Designing an antibody Fv against a DUF2188 domain

The surface this antibody covers runs from a helical face bearing acidic, basic and aromatic side chains, across a strand, to a proline-rich loop near the end of the chain. It belongs to a DUF2188 domain-containing protein from Bhargavaea. All structures and outcomes described here are predicted by computation, and none has been measured in a laboratory.

Target sequence: MGKNIHVIPVDDRWGVKAEGESEPSQVVDTQEEAFEIGRELAKQERSELLIHGEDGQIRERNTYGKDPFPPRG

Starting antibody: VH: EVQLVESGGGLVQPGRSLRLSCAASGFKFKYYLMHWVRQVPGKGLEWVSGIIGDTGKTGYVKSVKGRFTISRDNAKNSLYLQMNSLRAEDTALYYCVKNNGDISSGGGFSSWGQGTLVTVSS VL: DIQMTQSPSTLSASVGDRVTITCRASQSIEDALAWYQQKPGKAPKFLIYKTSILNRGTPSRFSGSGDGTEFSLTISSLQPDDFATYYCLESEDAPFTFGQGTKVEIK

Predicted structure:
């Protein structure tokens, strides 16, 4: 299980930051864009995505574990 | 605010069909695993079916497999349950349920609708 | 399929009591255990997931623990709002399985 991913406010924009890092790996214009990037990273890490509000508080925490439905169609 | 509103329940005879719908709002629907969970009034909870947001993969409890079909329309933010060959034991309150992520073993059923009642009786 | 055995079925307690509810999984589910509270006529309310992580808005008097097969929900000082039925859920693999429920009643 990899590092958790945060979507954080960065001035008037939004950052995608791995937990434990001092700086975001990406800064984008909207929270939605940051969410989409962060979601893909959290899926790769099989970790959690923590989505902060403009006030910096965690508003949503999404878990990306194993696929619970085997690939059979 | 997450809202899930179920509809389509009712009284039907055994062997008939019903289609349940769930209108979702307040979250990016297509990125979330969605479930149907049922509860016989005064009894416990039973997971019925789930569908992954981006792959469309589905799962079912054994008792409904082959009779029920879960589907979603991400453009309409809607979840469906087609229930065929209904039996008396399918009588329950059916909840639409949002997972706290997509592909989410280890997650939780984070938001629930109020349920739609299905009664299967002669 | 994973079987979840929840106990007790009914628990009588007074305001201020410490109460503990347990769930046992038939095989290891690692930390994939959630807890729900349900009051009559209402949908279940999400309390805890991944064994011990409190959902946003869950009062701090609620806590969860477990070792992969044995799990517990503890309410440190029961409040009037806590009289309800509690369910555990394994979310490791479909079909996802709820425990049978524990009704917490006024003594």
């Amino acid at each position: 299980m990899g590092k958790n991913i945060h979507v954080i406010p960065v001035d008037d924009r939004w950052g995608v930051k791995a937990e434990g890092e001092s700086e975001p790996s990406q800064v984008v214009d909207t929270q939605e864009e940051a969410f989409e990037i962060g979601r893909e990273l959290a899926k790769q890490e099989r970790s959690e995505l923590l989505i902060h509000g403009e006030d910096g508080q965690i508003r949503e925490r999404n878990t990306y574990g194993k696929d619970p439905f085997p690939p059979r169609g | 605010e997450v809202q899930l509103v179920e509809s389509g329940g009712g009284l039907v005879q055994p062997g008939r069909s019903l289609r349940l719908s769930c209108a979702a709002s307040g979250f990016k629907f297509k990125y979330y695993l969605m479930h149907w969970v049922r509860q016989v009034p005064g009894k416990g909870l039973e997971w019925v079916s789930g569908i992954i947001g981006d792959t469309g993969k589905t799962g079912y409890v054994k008792s409904v497999k082959g009779r029920f079909t879960i589907s979603r329309d991400n453009a309409k933010n809607s979840l469906y349950l087609q229930m065929n060959s209904l039996r008396a034991e399918d009588t329950a309150l059916y909840y639409c349920v949002k997972n706290n992520g997509d592909i989410s073993s280890g997650g939780g059923f984070s938001s629930w609708g109020q349920g739609t009642l299905v009664t299967v009786s002669s | 399929d994973i079987q979840m055995t929840q106990s007790p079925s009914t628990l009588s307690a007074s305001v201020g009591d410490r109460v503990t509810i347990t769930c046992r999984a038939s095989q290891s589910i690692e930390d994939a255990l959630a807890w729900y509270q349900q009051k009559p006529g209402k949908a279940p309310k999400f309390l805890i997931y991944k064994t011990s992580i409190l959902n946003r808005g869950t009062p701090s008097r609620f806590s969860g623990s477990g070792d992969g097969t044995e799990f517990s929900l503890t309410i440190s000082s029961l409040q009037p709002d806590d009289f309800a039925t509690y369910y555990c859920l394994e979310s490791e693999d479909a079909p996802f399985t709820f425990g049978q429920g524990t009704k917490v009643e006024i003594k």

Binder residues carry H: for the heavy chain or L: for the light chain, and target residues have no prefix. Numbering runs sequentially along each chain rather than following an antibody scheme. Each design is made from and compared with the reference, the best design so far, which is initially the starting antibody.

1. Q: What does H:G59Q do in CDR-H2? A: The modelled interface holds about level, and the reference stays. Where glycine only grazes F69, glutamine rests against the ring and hydrogen-bonds to the P70 backbone. L:E30 gains a salt bridge with K66, but H:W47 loses contact with F69, so the gains and the loss may cancel.

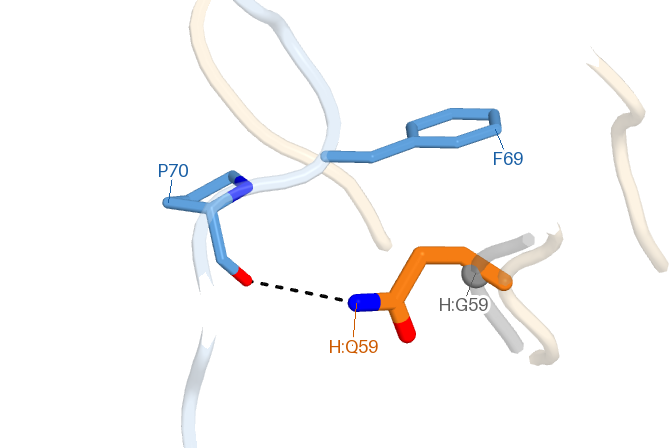
H:G59Q beside F69 and P70, with the old side chain gray, the new one orange and target residues blue. Dashes in these pictures mark polar contacts in a single prediction; the text counts only contacts that most of the models share.

2. Q: How does H:L33Y/H:K98S fare, in CDR-H1 and CDR-H3? A: The modelled interface deteriorates. In the reference, H:L33 lies against F69 and H:K98 just reaches E60. The variant cannot be placed reliably on the target. Crowding near F69 and the loss of a positive charge near E60 are both possible causes.

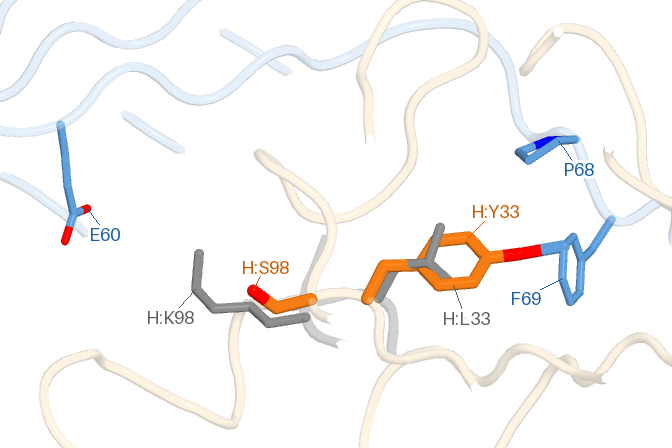
H:L33Y/H:K98S with target residues E60, P68 and F69.

3. Q: What if glycines in CDR-H2 and CDR-H3 acquire side chains, through H:G50V/H:G101Y? A: The modelled interface deteriorates sharply. H:G50 originally brushes F69, while H:G101 skims N62, T63 and Y64. No dependable arrangement emerges for the variant. Glycine allows close approach and unusual backbone angles, and either site might need that freedom.

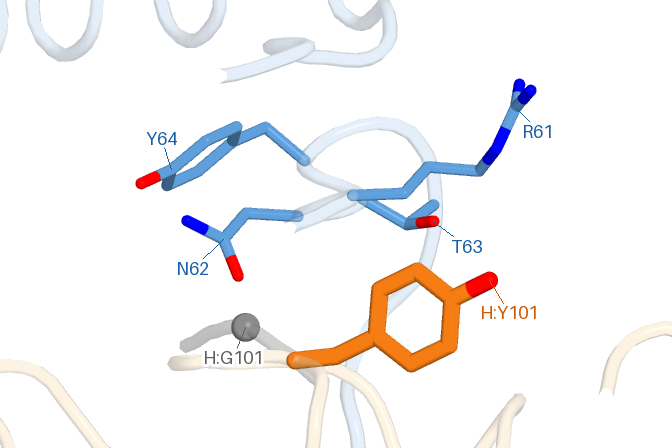
H:G101Y beside target residues R61 through Y64.

4. Q: And what of H:G59T/H:G101L? A: Again the modelled interface deteriorates greatly, leaving the new contacts uncertain. Position H:59, near F69, has already tolerated glutamine, so suspicion falls on a bulky residue at H:101 beside the target strand. Neither replacement is tested alone, however.

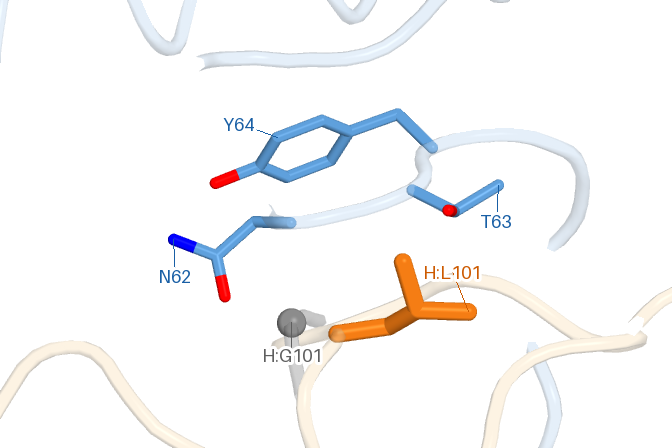
H:G101L near target residues N62, T63 and Y64.

5. Q: What happens with H:G50I by itself? A: This replacement is enough to make the modelled interface deteriorate. Glycine's light contact with F69 gives way to a complex too uncertain to interpret. Together with the earlier valine design, this suggests little room here for a branched side chain.

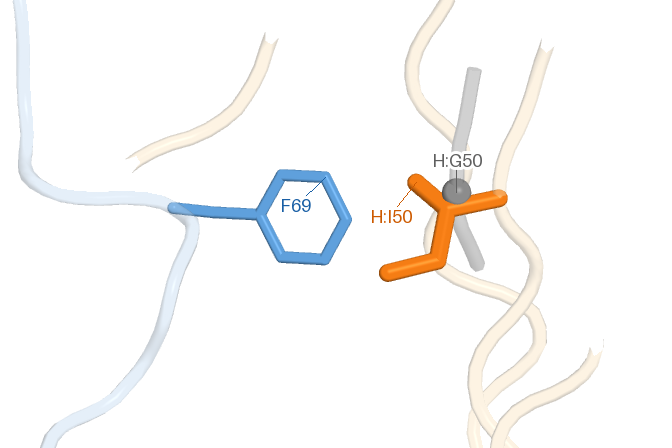
H:G50I next to the target's F69.

6. Q: Where does H:Y31F/L:A94G lead, in CDR-H1 and CDR-L3? A: The modelled interface is about as good as before, and neither replacement is kept. Phenylalanine retains tyrosine's seat on F35, E36 and R39 but lacks the hydroxyl to bond with E36. L:G94 trades packing against F69 for a backbone hydrogen bond with P68, while CDR-H3 loses contacts with G65 and K66. Packing may matter more than the hydroxyl at H:31.

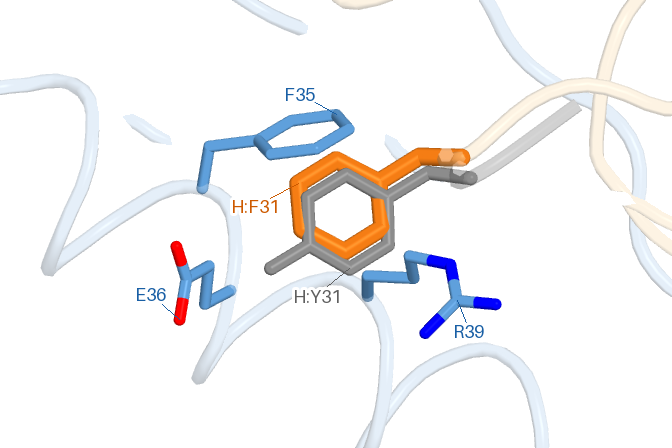
H:Y31F against target residues F35, E36 and R39.

7. Q: What follows from H:Y31L/H:D102S? A: The modelled interface deteriorates. The pair removes the ring lying on the helix, its hydrogen bond to E36, and the CDR-H3 carboxylate that pairs with R39. Either replacement could loosen the hold on the helix, but there is no trustworthy placement of the variant to show which.

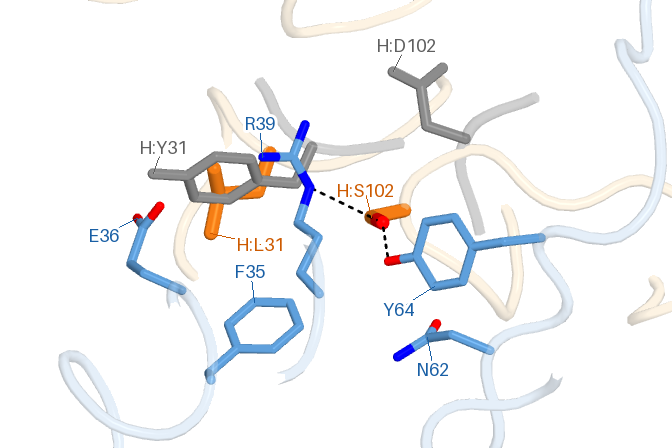
H:Y31L/H:D102S with target residues F35, E36, R39, N62 and Y64.

8. Q: How about H:I52L/H:S105I, in CDR-H2 and CDR-H3? A: The modelled interface neither improves nor deteriorates appreciably, so the reference stands. Leucine touches P68 as well as F69. Isoleucine at H:105 leans on G65 and K66 but gives up serine's hydrogen bonding to the K66 backbone. Added packing appears to offset lost polar contact.

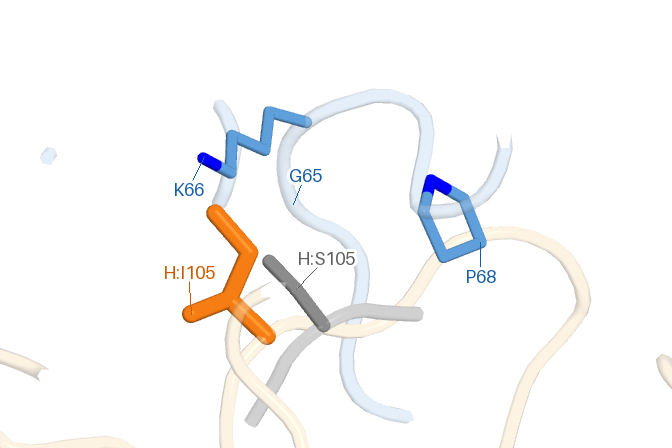
H:S105I alongside target residues G65, K66 and P68.

9. Q: What comes of H:I103Y in CDR-H3? A: The modelled interface improves, and this design becomes the reference. Tyrosine keeps isoleucine's contacts with K66 and D67 and extends to P68, although the backbone hydrogen bond with G65 goes. Aromatic rings often sit well against proline, which may help. Elsewhere, L:R56 exchanges a close approach to the like charge of R59 for a hydrogen bond to its backbone.

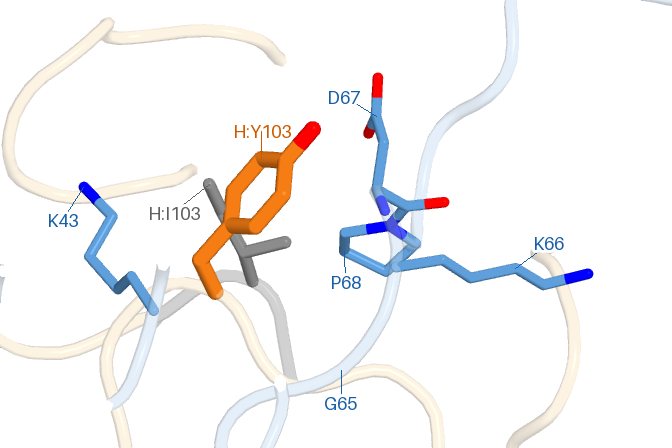
H:I103Y among target residues K43, G65, K66, D67 and P68.

10. Q: What is the effect of H:K28F/H:I52D, in CDR-H1 and CDR-H2? A: The pair improves the modelled interface and is carried forward. Phenylalanine covers Q31 in addition to the E32 and F35 that lysine touched. Aspartate largely abandons isoleucine's packing against P68 and F69, and H:K57 loses its salt bridge with D67. A ring beside F35 is a plausible source of the gain, though the two replacements cannot be separated.

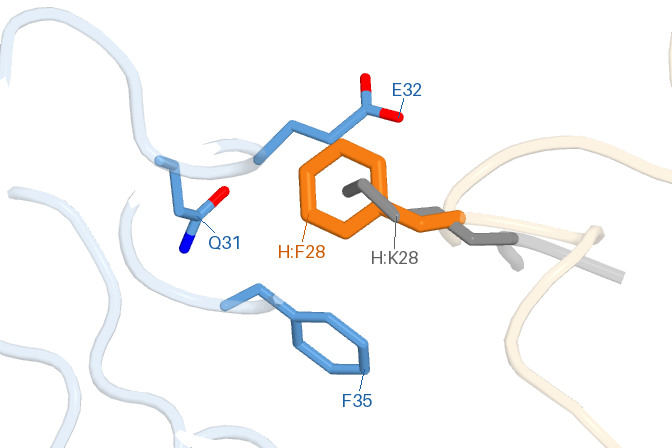
H:K28F facing target residues Q31, E32 and F35.

11. Q: What do the conservative replacements H:K57R/H:N100Q bring to CDR-H2 and CDR-H3? A: The modelled interface improves, and both enter the reference. Lysine was resting on P70, whereas arginine forms a salt bridge with D67, lies against F69 and bonds to its backbone. Its flat, charged end seems suited to neighbouring acidic and aromatic groups. Glutamine preserves the main-chain pairing with T63 and also bonds to the R61 backbone, perhaps through its longer reach. Either or both may contribute.

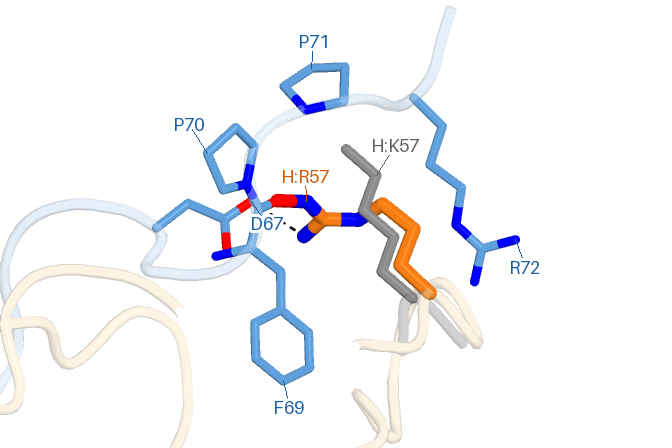
H:K57R with target residues D67, F69, P70, P71 and R72.

12. Q: How does H:Y31H/H:Q100L turn out? A: The modelled interface deteriorates badly. Histidine keeps most of tyrosine's helix contacts, including the hydrogen bond to E36. Leucine touches E60 but loses glutamine's hydrogen bonding to R61 and T63. That broken attachment to the strand looks the likelier cause.

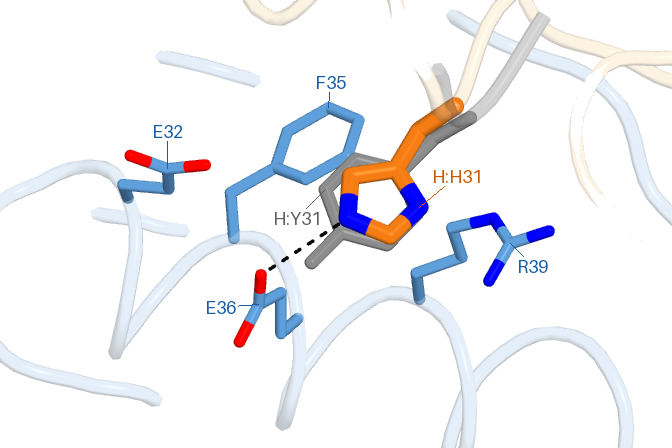
H:Y31H at target residues E32, F35, E36 and R39.

13. Q: What if the leucine has a different CDR-H1 partner, in H:K30R/H:Q100L? A: The modelled interface again deteriorates steeply. Position H:30 stays peripheral, brushing E36 instead of E32. Leucine lies against E60 and R61 without glutamine's hydrogen bonds, and H:R57 loses its salt bridge with D67. The shared replacement strengthens the inference that H:100 needs a polar side chain.

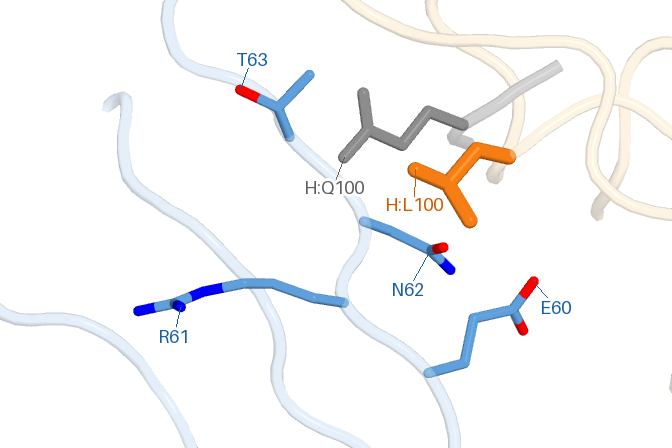
H:Q100L along target residues E60 through T63.

14. Q: What results from H:Y32E/H:R57K, in CDR-H1 and CDR-H2? A: The modelled interface undergoes a large deterioration. Tyrosine nestles among F35, E60 and N62, hydrogen-bonding to E60 and N62. Glutamate keeps only the bond to N62 and may be repelled by E60. Lysine returns to P70, giving up arginine's hold on D67 and F69, so both replacements could be costly.

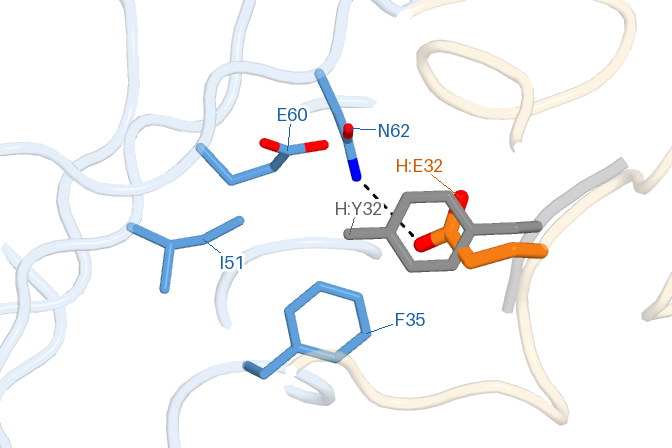
H:Y32E amid target residues F35, I51, E60 and N62.

15. Q: Suppose CDR-H3 and CDR-L2 change together, as H:G107D/L:R56G? A: The modelled interface deteriorates severely. Aspartate presses against T63 and bonds to its backbone, where glycine made only faint contact. Removing the light-chain arginine, however, sacrifices contacts with I58 and R59. The antibody also shifts on the target, and H:R57 loses its pairing with D67, so a local gain may be outweighed by wider disruption.

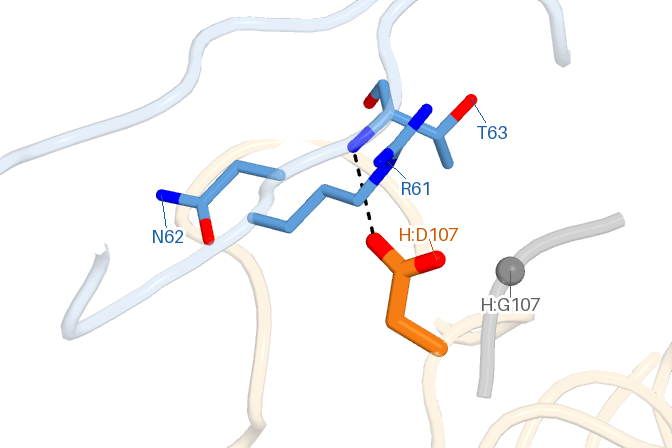
H:G107D close to target residues R61, N62 and T63.

16. Q: What about H:S104D/H:G107Q, both within CDR-H3? A: The modelled interface deteriorates by a wide margin. Aspartate retains serine's contacts with T63 and K66 and adds Y64, while glutamine bonds to the T63 backbone that glycine scarcely approached. Meanwhile, H:Q100 loses its main-chain pairing with T63, and L:Y49 its packing against E48 and T63. The new contacts may displace more useful ones.

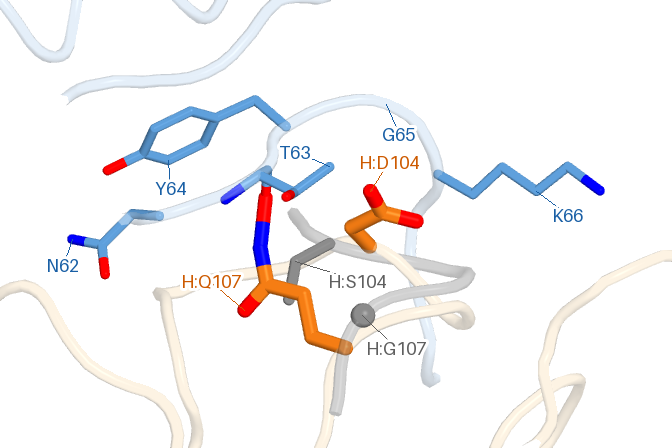
H:S104D/H:G107Q beside target residues N62 through K66.

17. Q: How does H:F28L/H:T58D compare, in CDR-H1 and CDR-H2? A: Here the modelled interface deteriorates heavily. Leucine keeps E32 and F35 but no longer reaches Q31. Aspartate replaces threonine's glancing contact with F69 by a salt bridge with R72, and L:K50 loses its hydrogen bond to T63. Losing the ring may matter, but these contacts do not explain so large a decline.

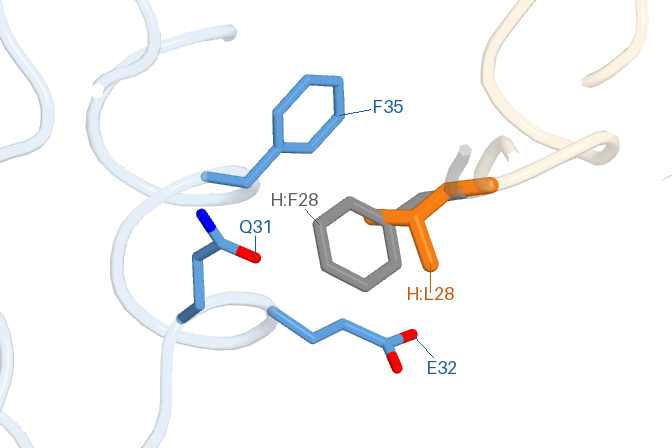
H:F28L opposite target residues Q31, E32 and F35.

18. Q: What does H:Y31W/H:N99Q do, in CDR-H1 and CDR-H3? A: The modelled interface improves, making this the reference. Like tyrosine, tryptophan lies across F35, E36 and R39 and hydrogen-bonds to E36, though it leaves E32. Neither residue at H:99 contacts the target consistently. Elsewhere, H:H35 meets F69 as L:F96 leaves it, and H:R57 reaches P71. A broader ring or an indirect adjustment of CDR-H3 could be responsible, and the contacts do not settle which.

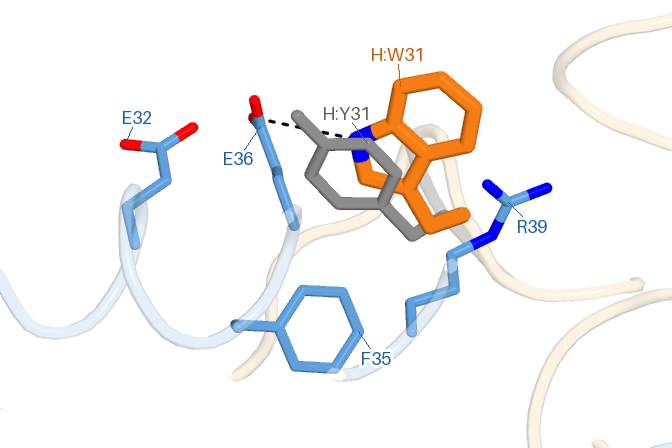
H:Y31W over target residues E32, F35, E36 and R39.

Design 18 is the best overall, with a modelled interface greatly improved over the start and a confidently predicted arrangement. It carries H:K28F/H:Y31W/H:I52D/H:K57R/H:N99Q/H:N100Q/H:I103Y and an unchanged light chain. Of these replacements, only H:I103Y is tested alone.

Final antibody: VH: EVQLVESGGGLVQPGRSLRLSCAASGFFFKWYLMHWVRQVPGKGLEWVSGIDGDTGRTGYVKSVKGRFTISRDNAKNSLYLQMNSLRAEDTALYYCVKQQGDYSSGGGFSSWGQGTLVTVSS VL: DIQMTQSPSTLSASVGDRVTITCRASQSIEDALAWYQQKPGKAPKFLIYKTSILNRGTPSRFSGSGDGTEFSLTISSLQPDDFATYYCLESEDAPFTFGQGTKVEIK

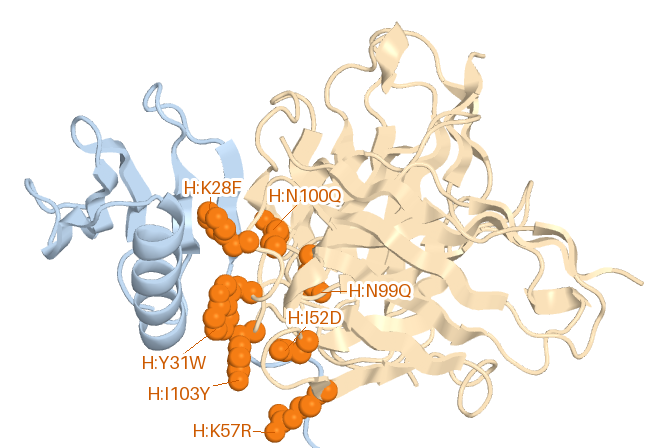
The whole final complex, with the target pale blue, the binder pale orange and side chains that differ from the start as orange spheres.

What, then, does this target want from a binder? On the helix, the predictions favor aromatic side chains at H:28, H:31 and H:32 around F35, with hydrogen bonds from H:W31 to E36 and from H:Y32 across to E60 and N62. An acid at H:102 complements R39.

Along the strand, they favor a polar H:Q100 bonded to the backbone of R61 and T63, supported by L:Y49 and L:K50, with L:R56 holding nearby I58. On the proline-rich loop, they favor tyrosine at H:103, arginine at H:57 opposite D67, backbone bonds from H:S104 and H:S105 to K66, and nonpolar packing around P68 and F69.

The predictions argue against branched side chains at H:50 and, less directly because the replacements come in pairs, against enlarging H:G101 or H:G107, putting leucine at H:100 or placing an acid at H:32. An added hydrogen bond or salt bridge does not ensure stronger predicted binding, particularly when established contacts are lost alongside it.